Side-chain changes in a helical minibinder against thiol peroxidase

The site on thiol peroxidase poses a mixed chemical problem. Exposed leucines and aromatic rings lie among aspartates, arginines and loop backbone, so a binder must cover nonpolar surface while accommodating the polar groups beside it. All structures and binding changes described here come from computation, and none has been observed experimentally.

Target sequence: MATITLQGNPIETNGNLPKTGEKAPDFSLAAIDLSRKSLADFEGKNLILNIFPSVDTGTCAASVKNFNKEAASLENTTILCISRDLPFAQSRFCGAEGIENVIMLSDYATGEFGKNYGLEITSGPLTGLHSRAIVIINTAGNVIYTEQVTETVNEPNYETALKAL

Starting binder sequence: SIIDEEFRHIEELAEEDSEESHFFAFKYLYQLFAYFEERGDKENLKRIREILKKFKKNPNMRKVIEKFNPEALEEIMRRMEELES

This is the structural model for those sequences.
Amino acid sequence: MATITLQGNPIETNGNLPKTGEKAPDFSLAAIDLSRKSLADFEGKNLILNIFPSVDTGTCAASVKNFNKEAASLENTTILCISRDLPFAQSRFCGAEGIENVIMLSDYATGEFGKNYGLEITSGPLTGLHSRAIVIINTAGNVIYTEQVTETVNEPNYETALKAL
Amino acid sequence: SIIDEEFRHIEELAEEDSEESHFFAFKYLYQLFAYFEERGDKENLKRIREILKKFKKNPNMRKVIEKFNPEALEEIMRRMEELES
Repeated sequence: MATITLQGNPIETNGNLPKTGEKAPDFSLAAIDLSRKSLADFEGKNLILNIFPSVDTGTCAASVKNFNKEAASLENTTILCISRDLPFAQSRFCGAEGIENVIMLSDYATGEFGKNYGLEITSGPLTGLHSRAIVIINTAGNVIYTEQVTETVNEPNYETALKAL
Repeated sequence: SIIDEEFRHIEELAEEDSEESHFFAFKYLYQLFAYFEERGDKENLKRIREILKKFKKNPNMRKVIEKFNPEALEEIMRRMEELES
């Protein structure tokens, strides 16, 4: 269980992110076309999991826009932007913001991804949503980088995450 | 259909005895509203209107909407009235 903040106020998660050096937990997430995606669908790729509460939050999707920009220069790397928003909302967001270089995935149906990755918010006004986090998985399926963003309204450390590749 | 499944999921969440589930019920209904509003899908907007009427009559749903999303319900109702004119 991690203690993080929302605008300086303490909130809790349900666990801790997977540890570096471990095999990444699998997932089953909805893509914008409503198909289900798991780790097997990205076999042989480095994966950046850009995880956040919602495209609807006041923080907006600065992280999605930043990773969308960076994606073009990354070799053999797929960026997955993961929230509990409906795929319909993710599609509308991508259209409105011109997002073309990342894959939006949704944990809306069950929330099991957030639970299994230990990043579900369990207290405060964002209860049930994902906390803000980065998890990087190498081509062998092992976790090589994690960041649990301490203050929910802050952006993650993009430079540090990208250097871990 | 996938749309029918999502409406069913929303109504199931609204029926659960959980503040969290009620929060997600309204959040997802709002996200479907924005999606169908953009596309001019009058049939599915009618379905959303009927569910909103149920939410307004459900004390637990109203409590959650007022606690976490006090302005969102009024905004949806206003935008739906504009589409009907």

The starting binder faces the target mainly with its first two helices. Each step is built on, and compared with, the reference, meaning the best design up to that point.

Step 1. In terms of predicted binding, K27G with L32K makes the binder far inferior to the reference, and the complex cannot be modelled reliably. In helix 2 of the reference, K27 forms salt bridges with target D56 and D85, hydrogen-bonds to S54 and touches L129, while binder L32 rests against target L86 and F88. Glycine removes a side chain and tends to weaken helices, and lysine brings charge to a nonpolar patch. Either could be responsible.

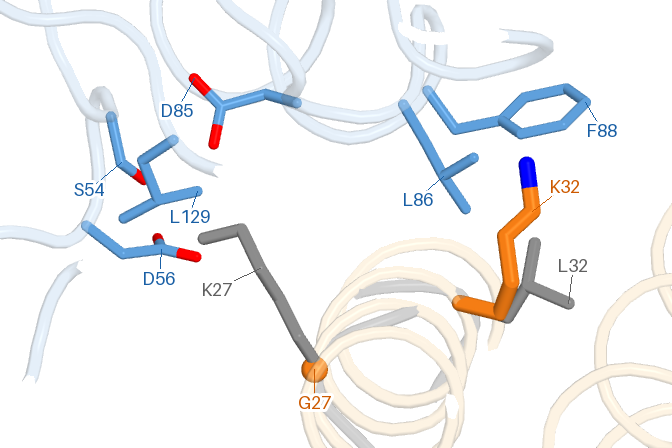
K27G and L32K laid onto the reference pose near target S54, D56, D85, L86, F88 and L129, with old side chains gray, new ones orange and target residues blue. These views use one predicted model apiece and draw its polar contacts as dashes; the discussion ignores those that don't recur across predictions.

Step 2. Of the reference and the E20M, F24Y variant, the better predicted binder is the reference by a wide margin, as the variant has no dependable binding mode. Both positions lie in helix 2. Binder E20 touches target G128 close to the like-charged E120, and binder F24 lies against target R84, G128 and L129. The tyrosine hydroxyl may lack room or a partner there, although its effect cannot be separated from that of the methionine.

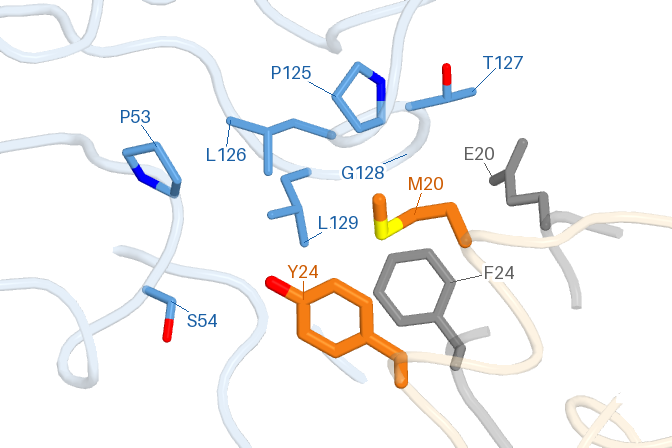
F24Y and E20M beside target P53, S54 and the loop from P125 to L129.

Step 3. The modelled interaction of the Q31G, L32I variant loses much of the strength of the reference, and its geometry is uncertain. Binder Q31 hydrogen-bonds to target D56, D85 and the backbone of L86, and also touches A89. Glycine can supply none of these side-chain contacts. Isoleucine keeps position 32 nonpolar, but its branching near the backbone may fit target L86 and F88 less well.

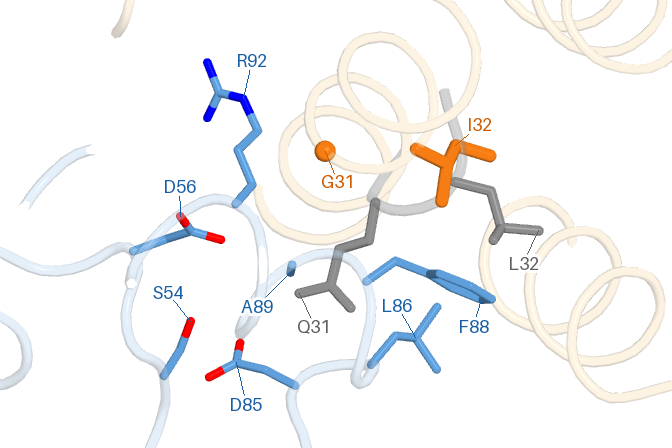
Q31G and L32I near target D56, D85, L86, F88 and A89.

Step 4. For F24E alone, predicted affinity is sharply down, with no trustworthy placement on the target. The change replaces the binder ring that covers target R84, G128 and L129 with a carboxylate. Glutamate could in principle pair with the arginine, but the result suggests that nonpolar coverage matters more here.

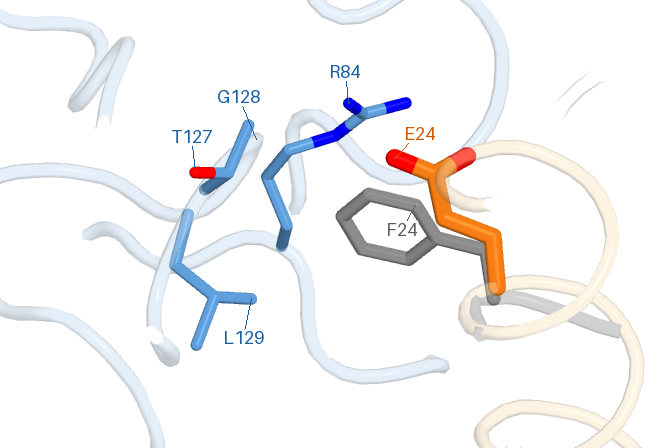
F24E laid onto the reference pose beside target R84, T127, G128 and L129.

Step 5. As far as target binding is concerned, H9R with K27F is predicted to make the binder superior to the reference. In helix 1, H9 only grazes target Y108 and A109, whereas R9 lies against A109 and hydrogen-bonds to its backbone, despite approaching the positive R84. Binder F27 gives up the lysine's salt bridges and hydrogen bond and settles against target S54 and L129. Elsewhere, binder E20 leaves target G128, and hydrogen bonds are lost from binder Y28 to the target R84 backbone and from binder Q31 to target D56. The new backbone bond and aromatic packing plausibly outweigh these losses, though neither change can be credited alone. Both are carried forward.

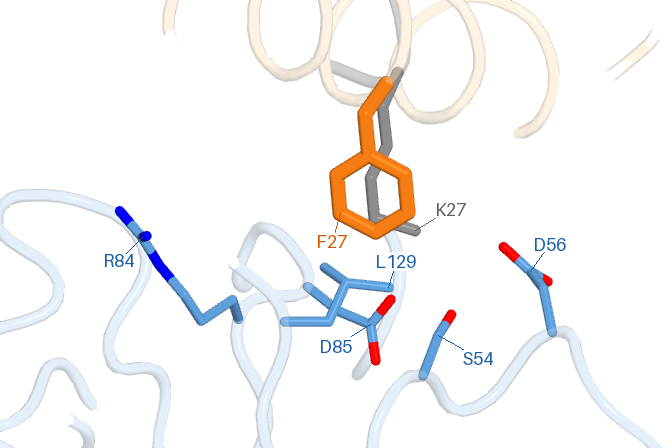
K27F among target S54, D56, R84, D85 and L129.

Step 6. Between the reference and the E6D, F24M, Y35F, E38Y variant, the calculation strongly favors the reference and leaves the variant's position unresolved. Binder E6, in helix 1, touches target F88 and hydrogen-bonds to Y108, which the shorter aspartate may not reach. Methionine replaces the flat ring at binder position 24 with a flexible chain. Further along helix 2, Y35 loses its hydroxyl beside target F88, and E38 loses its negative charge beside target R92. The blame cannot be apportioned.

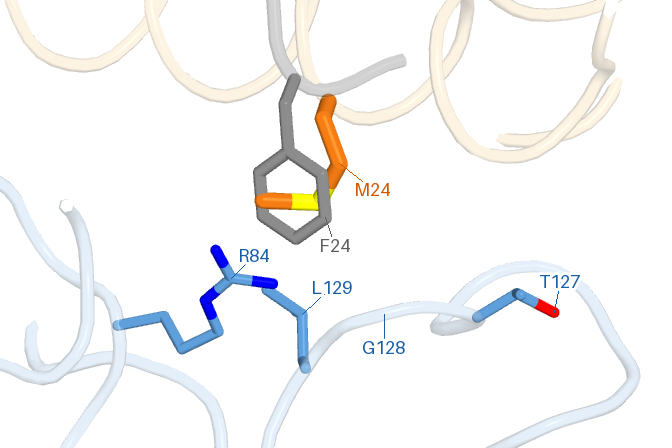
F24M beside target R84, T127, G128 and L129.

Step 7. The interaction made by the F68I variant is computed to gain strength over the reference. Binder F68, in helix 4, only brushes target P125 and L126, and I68 makes no persistent contact with the target. Binder E38 also loses its contact with target R92. These contacts do not explain the gain, which might arise within the binder itself. F68I joins the reference.

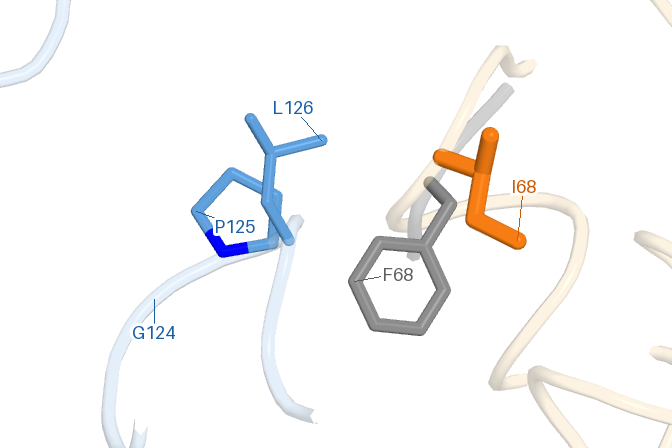
F68I near target G124, P125 and L126.

Step 8. With R9Q, A34D, Y35I and K67F together, expected affinity falls steeply and no credible complex emerges. In the current reference, binder R9 lies along target Y108 and A109 and hydrogen-bonds to the backbone of both. Binder A34 touches target R92, binder Y35 meets target F88, and K67 in helix 4 has no lasting target contact. Aspartate might complement R92 but is a poor helix former, and isoleucine removes the ring facing F88. Several causes are therefore possible.

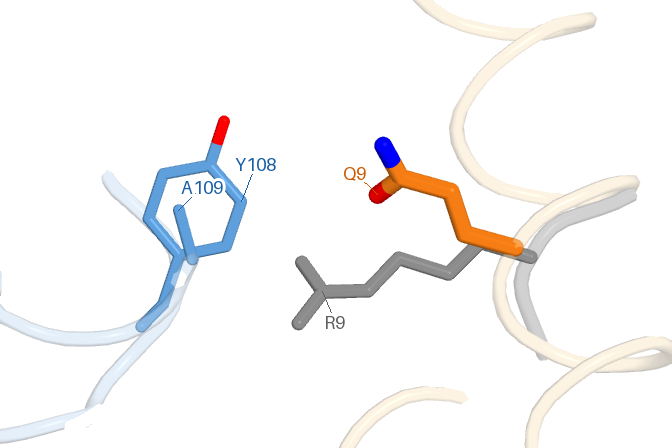
R9Q, one of the changes in this step, beside target Y108 and A109.

Step 9. In predicted binding, R9Q by itself leaves the binder far inferior to the reference, again without a reliable pose. Glutamine is shorter than arginine and probably cannot reproduce its backbone hydrogen bonds to target Y108 and A109. Removing the like-charge approach to target R84 evidently does not compensate. This change would suffice to account for step 8, so that step says little about the other three.

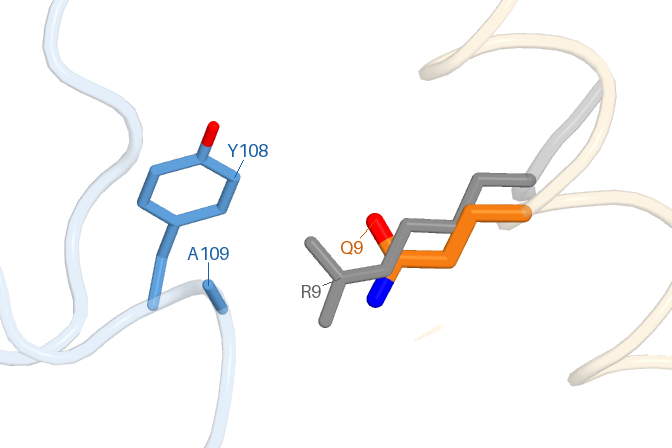
R9Q as a single change beside target Y108 and A109.

Step 10. Of the reference and the I3T, Y30E, Q31H, Y35L variant, the reference is predicted to bind far better, and the variant's pose is doubtful. Binder I3 and Y35 both contact target F88, so threonine and leucine each reduce the nonpolar surface available to it. Binder Y30 skims target D56, which could repel a glutamate. Histidine may not reproduce the hydrogen bonds from binder Q31 to target D85 and the L86 backbone. None of these effects is isolated.

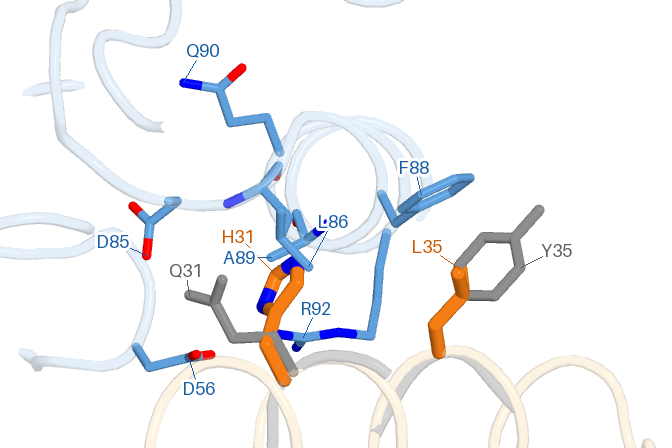
Q31H and Y35L laid onto the reference pose near target D56, D85, L86, F88, A89 and R92.

Step 11. The modelled interaction of the I2P variant is stronger than that of the reference. Binder I2 touches target L34 and F88, while P2 retains only the contact with L34. Elsewhere, binder E6 gains contact with target L86 and binder Q31 recovers its hydrogen bond to target D56, although binder E20 loses a salt bridge with target R84. Proline is well tolerated at the start of a helix and may allow a small, favorable reseating. I2P is retained.

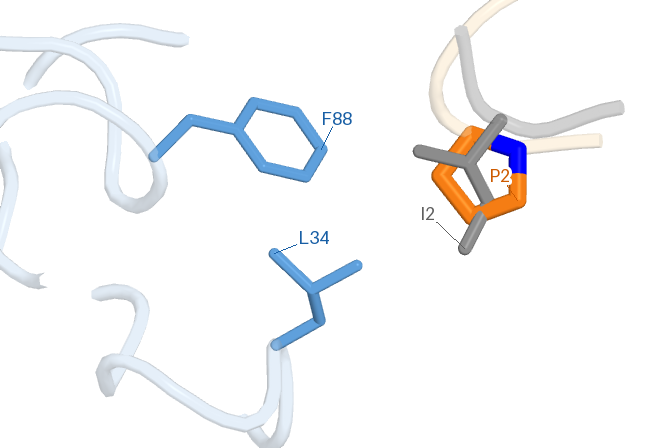
I2P beside target L34 and F88.

Step 12. For E6Y, E20F, F24L and A34M combined, computed affinity is markedly down, and the arrangement of the complex is unclear. Large nonpolar side chains replace binder E6 beside target L86, binder E20 beside target G128 and binder A34 beside target R92, and may crowd the interface. Leucine also removes the ring at binder position 24. Every replacement of F24 so far accompanies a large predicted loss, although only F24E is examined alone.

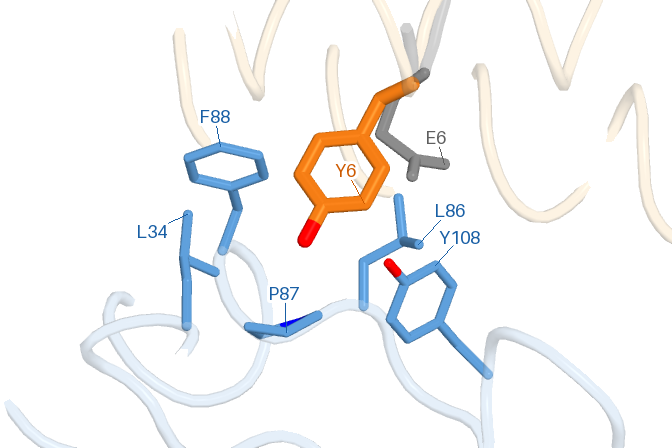
E6Y near target L34, L86, P87, F88 and Y108.

Step 13. With respect to binding, A34G presumably makes the binder far inferior to the reference, since the prediction yields no convincing pose. The change deletes the methyl group that touches target R92 and may loosen helix 2. So small a contact does not readily explain so large an effect.

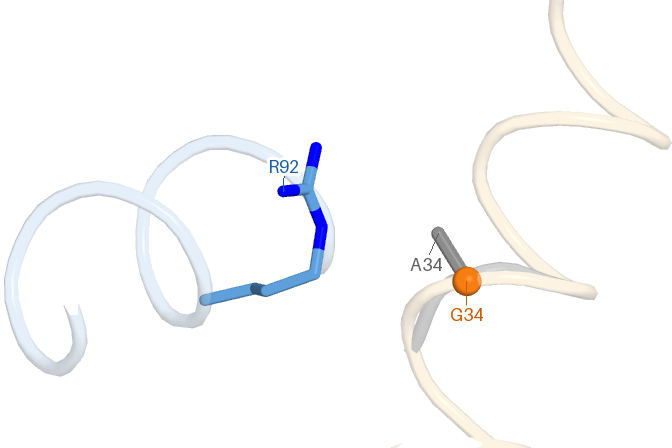
A34G laid onto the reference pose beside target R92.

Step 14. Of the reference and the L32R, Y35A variant, the reference is by far the better predicted binder, with the variant placed only uncertainly. Binder L32 and Y35 together cover target L86 and F88. Arginine introduces charge at this nonpolar patch, as lysine does in step 1, and alanine withdraws the neighboring ring. Either could undermine the packing.

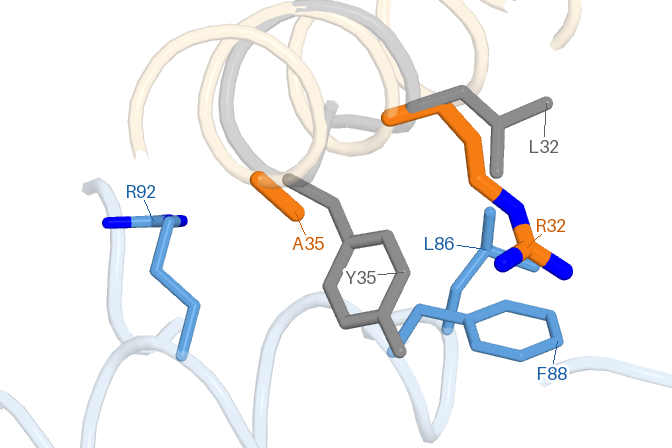
L32R and Y35A laid onto the reference pose near target L86, F88 and R92.

Step 15. The interaction made by the E20K variant is predicted to keep about the strength of the reference. Like the glutamate, K20 touches target G128. It adds a salt bridge with target E120 but approaches the positive K115 of the target, and the two effects may cancel. The reference keeps E20.

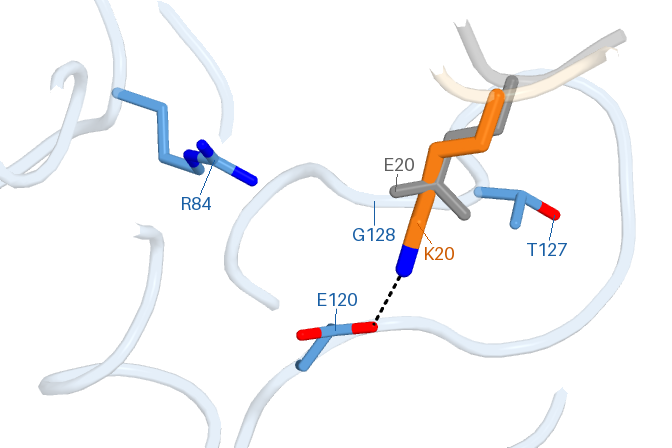
E20K near target R84, E120, T127 and G128.

Step 16. With A34G, R39L, K53E and M80L together, predicted affinity is up. Binder G34 keeps only a faint contact with target R92, and L39 loses the slight touch that R39 makes on target S91. Binder positions 53, in helix 3, and 80, in helix 5, have no steady target contact before or after. The contacts do not account for the gain. Given step 13, the effect of A34G appears to depend on the accompanying changes, perhaps through the binder's fold or overall charge. All four are kept.

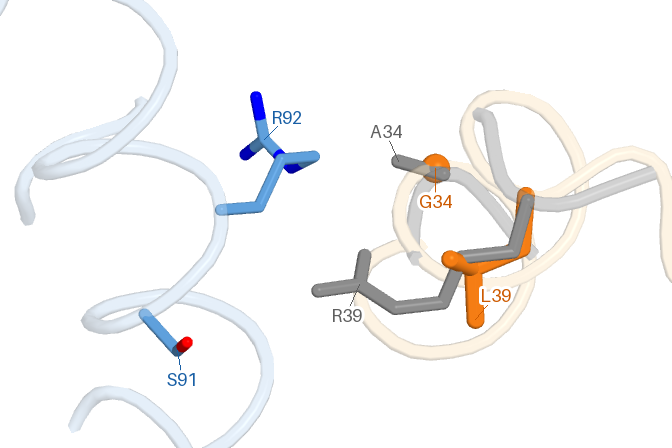
A34G and R39L near target S91 and R92.

The step 16 variant is the best design overall, carrying I2P, H9R, K27F, A34G, R39L, K53E, F68I and M80L. It is predicted to bind far better than the starting design, and its interface is modelled with confidence.

Final binder sequence: SPIDEEFRRIEELAEEDSEESHFFAFFYLYQLFGYFEELGDKENLKRIREILEKFKKNPNMRKVIEKINPEALEEIMRRLEELES

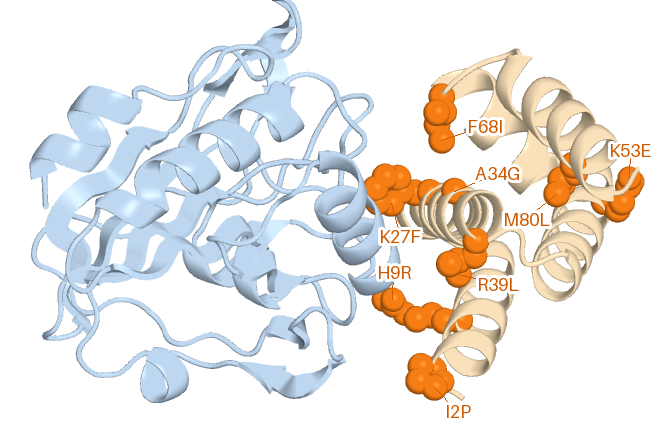
The whole final complex, with the target pale blue, the binder pale orange and side chains that differ from the start as orange spheres.

The predictions favor a binder that covers the target's nonpolar patches and hydrogen-bonds to the loops beside them. Binder F23, F24 and F27 gather around target L129, while binder I3, Y28, L32 and Y35 cover target L86, F88 and Y108. Binder P2 adds a compact contact with target L34. The favored polar groups are a long donor, R9, at the backbone of target Y108 and A109, and a neutral amide, Q31, at target D56, D85 and the L86 backbone. Single changes support F24 and R9 directly, whereas the case for positions 3, 27, 31, 32 and 35 rests on combined changes, and that for F23 and Y28 on modelled contacts alone.

Salt bridges appear less important, since binder position 27 can do without them and position 20 accepts either charge. The predictions argue against charge at binder positions 24 and 32, glutamine at 9, loss of the amide at 31 or the ring at 35, and glycine at 34 without its accompanying changes.